# Fitting a nanobody to a MoaD/ThiS family protein

A surface that mixes greasy and polar side chains poses two problems at once: a binder must cover the hydrocarbon while compensating the polar groups it strips of water. This site on a bacterial MoaD/ThiS family protein presents such a mixture across strands, loops and helices. The binder is a 123-residue nanobody.

Target sequence: MLCATSACRQLVSDRILRTAAPISRTRRLFSKRASSASNFFPSITFHLPTALRRYSGGLADLPVSAATVRAALLELGKSQPALYRNLCDETGALRRHLNVFVNSDHMRDRSGLDTPLSDGDVLTILAAVSGG

Starting nanobody: QVQLQESGGGLVQPGGSLRLSCAASGDLSSLNTVGWYRQAPGHQRELVAVKSSSGGTAYTESVKGRFTISRDNARKMVYLQMNSLKPEDTAVYYCNAIKRYYSGGTVRYYHYWGQGTQVTVSS

Co-folded model of the target and the binder:
Amino acid sequence: MLCATSACRQLVSDRILRTAAPISRTRRLFSKRASSASNFFPSITFHLPTALRRYSGGLADLPVSAATVRAALLELGKSQPALYRNLCDETGALRRHLNVFVNSDHMRDRSGLDTPLSDGDVLTILAAVSGG
Amino acid sequence: QVQLQESGGGLVQPGGSLRLSCAASGDLSSLNTVGWYRQAPGHQRELVAVKSSSGGTAYTESVKGRFTISRDNARKMVYLQMNSLKPEDTAVYYCNAIKRYYSGGTVRYYHYWGQGTQVTVSS
């Protein structure tokens, strides 16, 4: 049995099979919060490549509140529409030359746009040179 | 540790102005970014304005030209000047500050939040 007492705090960032804390703990927490009026999403930060900072007022780091990468991009689109148009096409798909990392993990190595986020996470946007 | 305390909220008529203040305890100069968020009933908390320690600013589209964020490091204060207020600006406004740190070989951000101050724009 992997480290059950610490599994909850490593659920999001752990790429080895440190599977979730007992499901009843997680289900109990989710159930209680889902019926509550308190609804703060995680506070995360986009780290932007230099070429895009003209769309963020010169900021390298732009905070948003969101629970997933997809939600973070949509929140960014509400506050900074020009930046969003440079990140995503009209279908909401990330532009092909861009990579998104959640901390040190490429989002493709997790759940892609549905990758869950935690407080303090950093979404790093990097341009890639096409390999193909 | 940084603690944030807002003040300056209240009731104001459309077209009016308010200045929100946020007093920081601790070293404001160590903070990478300061900002203001707001949450209206039935909505998620949204970014309003953000200012980096290097002077860059960003505003959500609906407040550009009407709201101005500023900081006074000597007084450990962050301000939001709100002009030409509209009913849709009605919300609880939260002061926010961000400190960069390293964890697991990567950069992370710790967020500090105030308790919120109510702004109501109504005739």

All structures and changes in binding here are computed, not measured. Residues are numbered sequentially along each chain, without an antibody numbering scheme. Every substitution is in the nanobody, and each mutant is built on and compared with the baseline, the best design so far.

## Ala58→Thr

Ala58 in CDR2 only grazes target Ser56, Leu59, Leu62 and Gln80. The mutant outperforms the starting design in silico and becomes the baseline. Thr58 hydrogen-bonds to target Gln80, which a methyl side chain cannot do, and this probably steadies the loop. Binder Leu47 also gains packing against target Ser79.

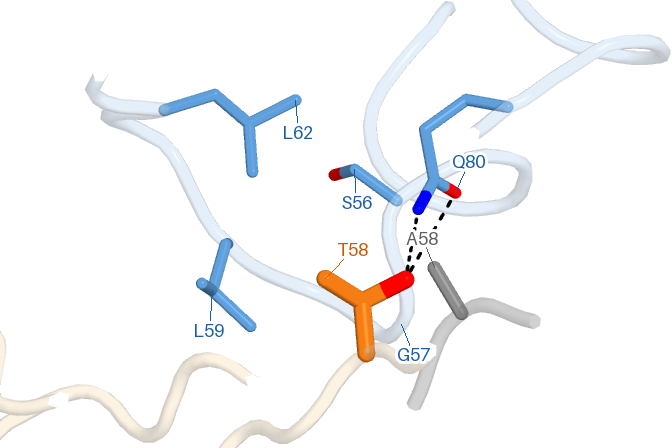
Ala58→Thr near target Leu59, Leu62 and Gln80, with the old side chain gray, the new one orange and target residues blue. Here and below, any dashes link polar atoms that lie close in one sampled model; only those that persist from model to model count as bonds in the text.

## Arg108→Tyr + His111→Thr

In CDR3, Arg108 forms a salt bridge with target Asp121 and hydrogen-bonds to the backbone of Asp119 and Gly120. His111 lies against target Ser43, Ile44 and Pro63 and hydrogen-bonds to Thr45. The pair is expected to reduce affinity greatly. No reliable pose emerges, and neither substitution can be blamed individually.

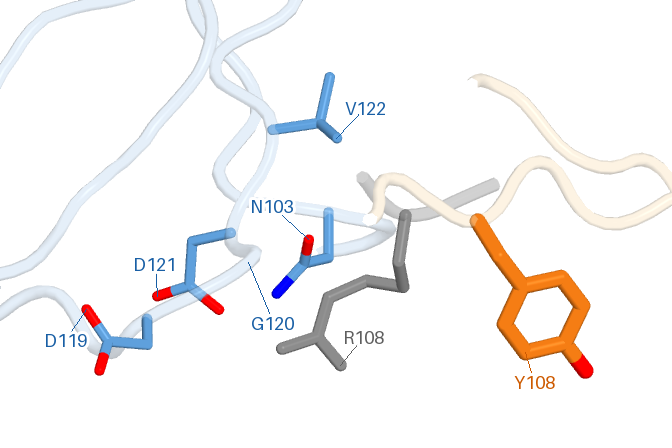
Arg108→Tyr, laid onto the earlier pose, near target Asp119, Gly120 and Asp121.

## His111→Tyr

Here His111 alone changes, at its place beside target Ser43, Ile44, Thr45 and Pro63. The mutant comes out far behind in the prediction. Tyrosine keeps most local contacts and adds a hydrogen bond to the Ile44 backbone, but leaves Pro63. Binder Tyr37, Leu47 and Arg108 each lose a contact, suggesting that the longer ring disturbs the wider fit.

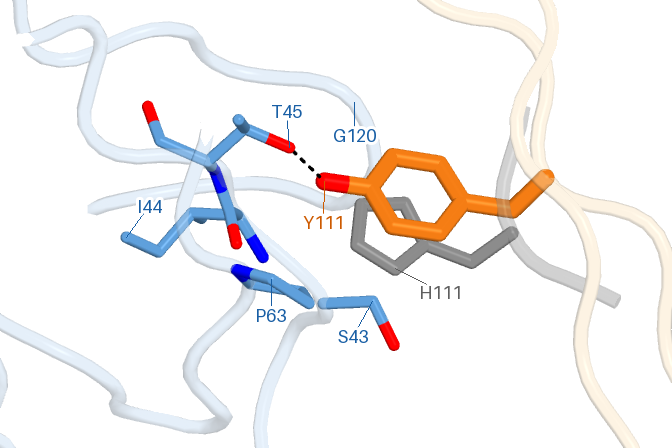
His111→Tyr near target Ser43, Ile44, Thr45 and Pro63.

## Ser54→Asp + Arg108→Gly

Ser54 in CDR2 has no persistent target contact, while Arg108 engages target Asp119, Gly120 and Asp121. Together the substitutions are expected to enhance affinity, and both enter the baseline. Asp54 makes no steady contact either, and Gly108 merely brushes target Val122, so the salt bridge is dispensable here. Binder Tyr109 gains a hydrogen bond to target His47, though some packing on Pro63 disappears. Glycine may let CDR3 settle differently, but neither substitution is tested alone.

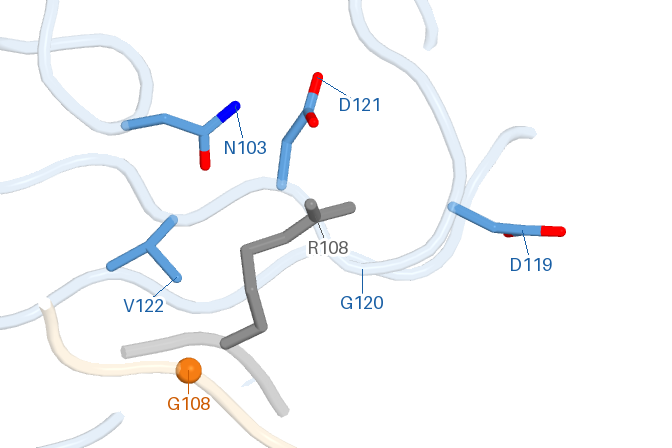
Arg108→Gly near target Asp119, Gly120, Asp121 and Val122.

## Thr58→Ala + Val107→Pro

Thr58 rests on target Leu59 and Gln80, hydrogen-bonding to the latter, while Val107 in CDR3 scarcely reaches target Val122. This mutant underperforms badly in silico. Pro107 packs against target His47, but Ala58 loses the hydrogen bond, and binder Leu47 and Val50 lose packing. Both the missing hydroxyl and a stiffer CDR3 could contribute.

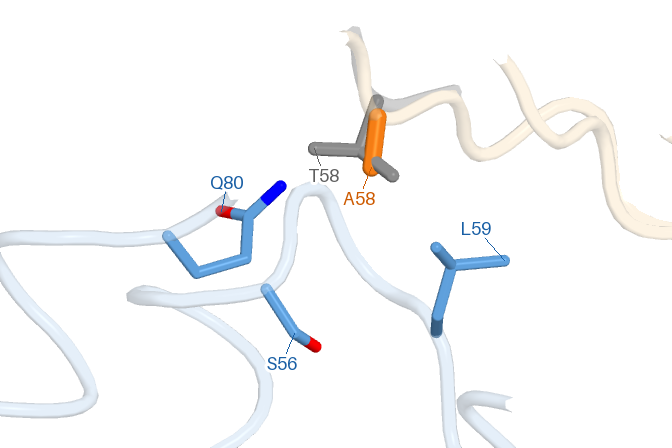
Thr58→Ala near target Ser56, Leu59 and Gln80, with the old binder laid onto the new pose.

## His111→Tyr on the Asp54/Gly108 baseline

His111 now contacts target Ser43 and Ile44 and hydrogen-bonds to Thr45. The prediction puts the tyrosine mutant far behind. Tyr111 adds a hydrogen bond to the Thr45 backbone, yet binder Trp113 loses its bond to target Ser43, and Leu47 and Thr58 lose packing. A local gain apparently comes at the neighbours' expense.

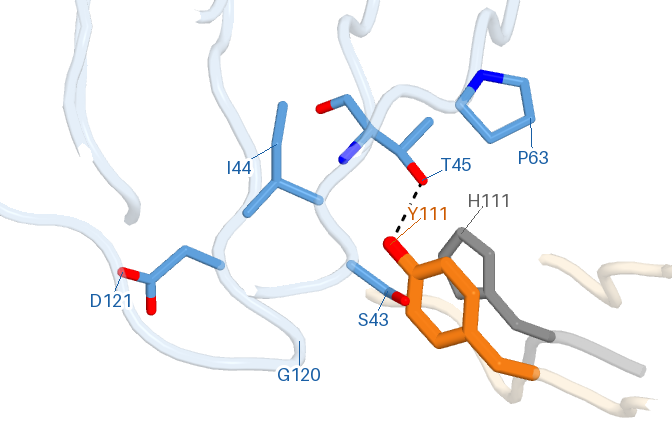
His111→Tyr near target Ser43, Ile44 and Thr45.

## Tyr109→Asn

Tyr109 in CDR3 spans target Thr45, Asp61 and Val122 and hydrogen-bonds to His47 and Asp61. A large reduction in affinity is expected. Asn109 offers only a hydrogen bond to Thr45, and its small amide probably cannot replace the ring's broad packing surface.

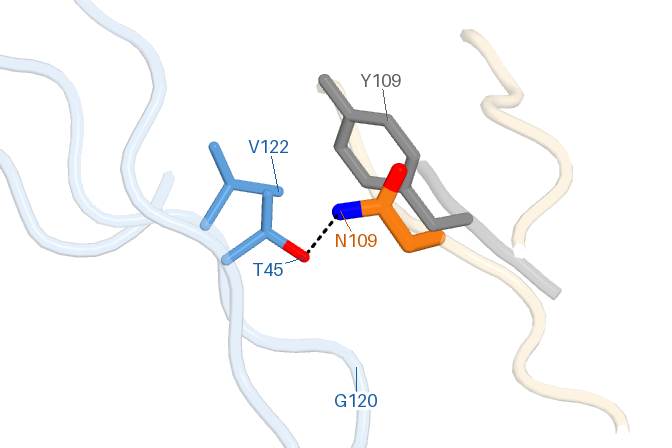
Tyr109→Asn near target Thr45, Gly120 and Val122, with the old binder laid onto the new pose.

## Thr58→Ala

This substitution isolates Thr58, with its packing on target Leu59 and its hydrogen bond to Gln80. The mutant comes out behind in the prediction. Alanine hardly reaches either residue, and binder Leu47 and Thr60 both lose target Ser79. Threonine thus seems to help seat the surrounding framework too.

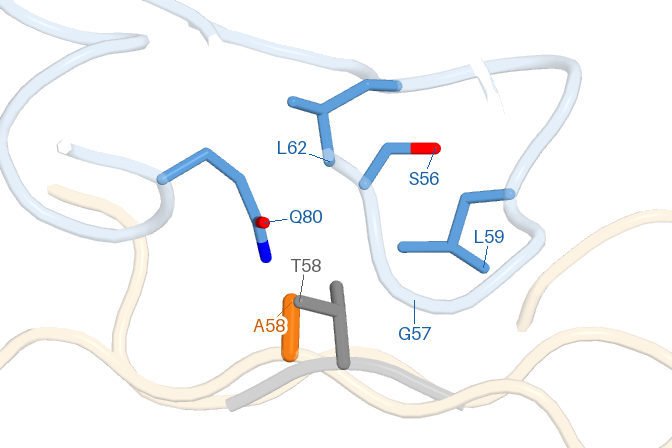
Thr58→Ala near target Ser56, Leu59, Leu62 and Gln80.

## Tyr59→Asn

Binder Tyr59 in CDR2 hydrogen-bonds to target Gln80 through its backbone. The mutant underperforms in silico. That bond survives while the pose shifts, so direct contacts do not explain the loss.

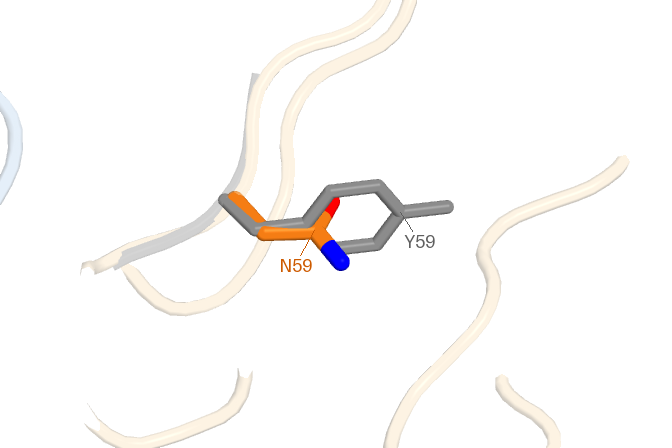
Tyr59→Asn, with the old binder laid onto the new pose and no target residue close enough to be drawn.

## Val107→Pro + His111→Tyr

Val107 skims target Val122, and His111 sits against target Ser43, Ile44 and Thr45. The combination is expected to reduce affinity. Pro107 meets target His47, while Tyr111 adds backbone hydrogen bonds with Ile44 and Thr45. The setback is smaller than with Tyr111 alone, so proline may partly accommodate the larger ring.

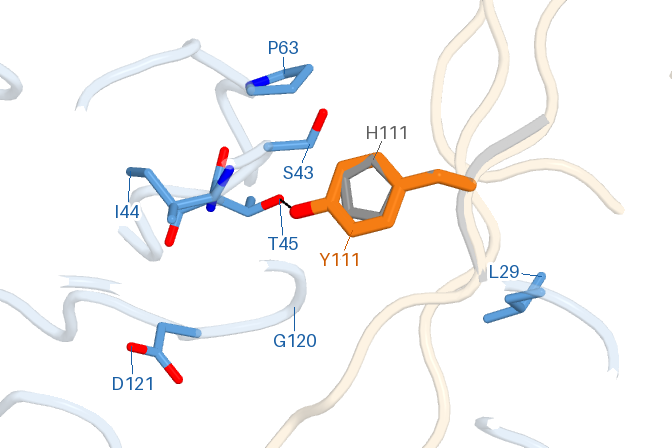
His111→Tyr near target Ser43, Ile44 and Thr45, with the old binder laid onto the new pose.

## Ser52→Leu

Ser52 in CDR2 lies at the very edge of contact with target Leu59. In silico, the mutant underperforms by a wide margin. It has no dependable pose to inspect, though leucine may simply be too bulky here.

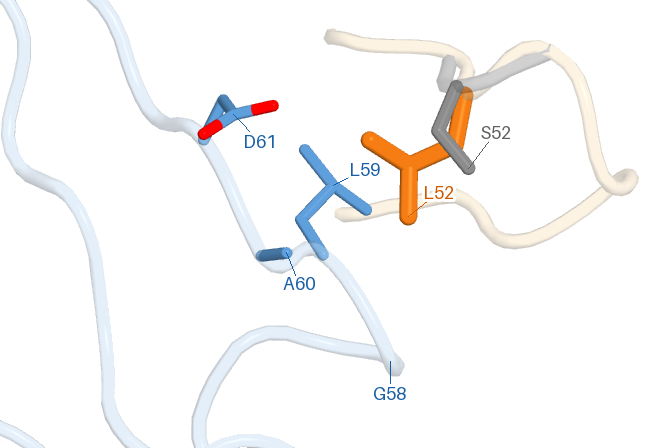
Ser52→Leu, laid onto the earlier pose, near target Gly58, Leu59, Ala60 and Asp61.

## Tyr109→Phe

Tyr109 covers target Thr45, Asp61 and Val122, with hydrogen bonds to His47 and Asp61. The mutant comes out ahead in the prediction and becomes the baseline. Phe109 keeps all three packing contacts without either hydrogen bond. Read alongside asparagine, this suggests that the ring does the work, while the hydroxyl may not repay the cost of shedding its water.

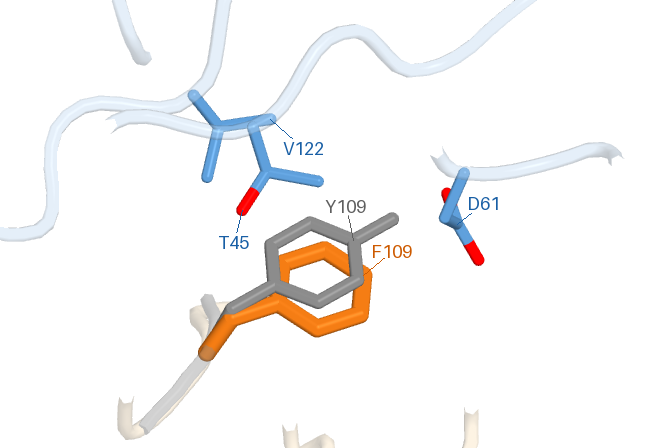
Tyr109→Phe near target Thr45, Asp61 and Val122, with the old binder laid onto the new pose.

## Thr58→Leu + Ile98→Asn

Thr58 hydrogen-bonds to target Gln80, and Ile98 in CDR3 rests on target Pro63. Lower affinity is predicted for the pair. Leu58 packs against target Ser56, Leu62 and Gln80 without the hydrogen bond, while Asn98 only skirts Thr45 and Pro63. Losing either the polar link or the hydrophobic cover could be responsible.

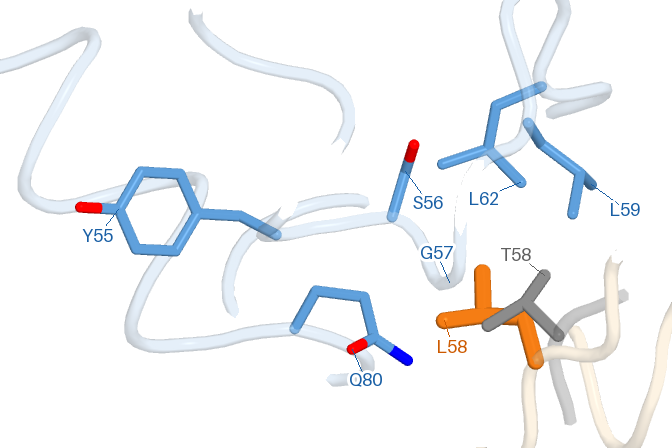
Thr58→Leu near target Ser56, Leu59, Leu62 and Gln80.

## Gly56→Asp + Tyr59→His

In CDR2, Gly56 lightly touches target Gly57 and Leu59, and Tyr59 now just grazes target Ser79 and Gln80. The mutant comes out level in the prediction, so the baseline stays. Asp56 packs against target Gly58 and Leu59, while His59 remains peripheral. The pose shifts and binder Thr57 loses its backbone bond to target Gly57, so gains and losses may cancel.

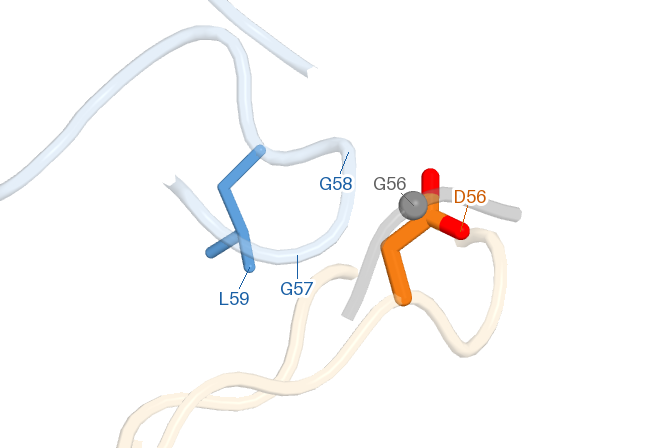
Gly56→Asp near target Gly57, Gly58 and Leu59.

## Val50→Ile

Val50 in CDR2 sits against target Leu59. This substitution is expected to reduce affinity sharply. Ile50 reaches target Pro63 as well, but the pose moves, suggesting that even one extra carbon is hard to accommodate.

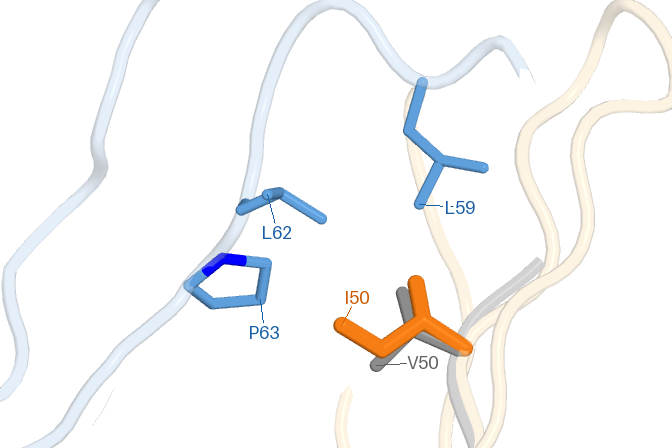
Val50→Ile near target Leu59, Leu62 and Pro63, with the old binder laid onto the new pose.

## The resulting design

The best design carries Ser54→Asp + Ala58→Thr + Arg108→Gly + Tyr109→Phe. It far outperforms the starting nanobody in silico, with a confidently predicted interface.

Final nanobody: QVQLQESGGGLVQPGGSLRLSCAASGDLSSLNTVGWYRQAPGHQRELVAVKSSDGGTTYTESVKGRFTISRDNARKMVYLQMNSLKPEDTAVYYCNAIKRYYSGGTVGFYHYWGQGTQVTVSS

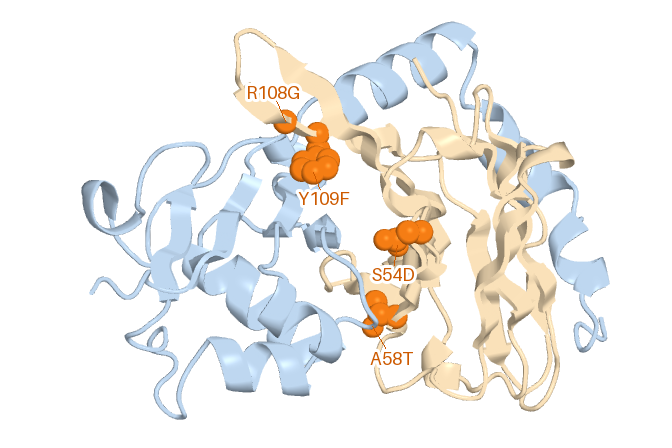
The whole final complex, with the target pale blue, the binder pale orange and the side chains that differ from the start as orange spheres.

## What this target wants

The predictions favor a nonpolar aromatic ring at binder position 109, over target Thr45, Asp61 and Val122, and a small hydrogen-bonding threonine at 58, facing target Gln80. They favor keeping histidine at 111, valine at 50 and serine at 52. Asp54 and Gly108 are supported only as a pair.

Unchanged binder residues complete the modelled interface. Gln39, Arg45 and Tyr94 surround target Phe40, Tyr37 and Ile98 cover target Pro63, Leu47 meets target Leu62 and Ser79, and Arg100 forms a salt bridge with target Asp61. None is varied alone, so their individual worth is unknown.

The predictions disfavor the larger side chains tried at 50, 52 and 111, alanine at 58, and asparagine at 59 or 109. An added hydrogen bond or packing contact seems to help only when the rest of the interface stays seated.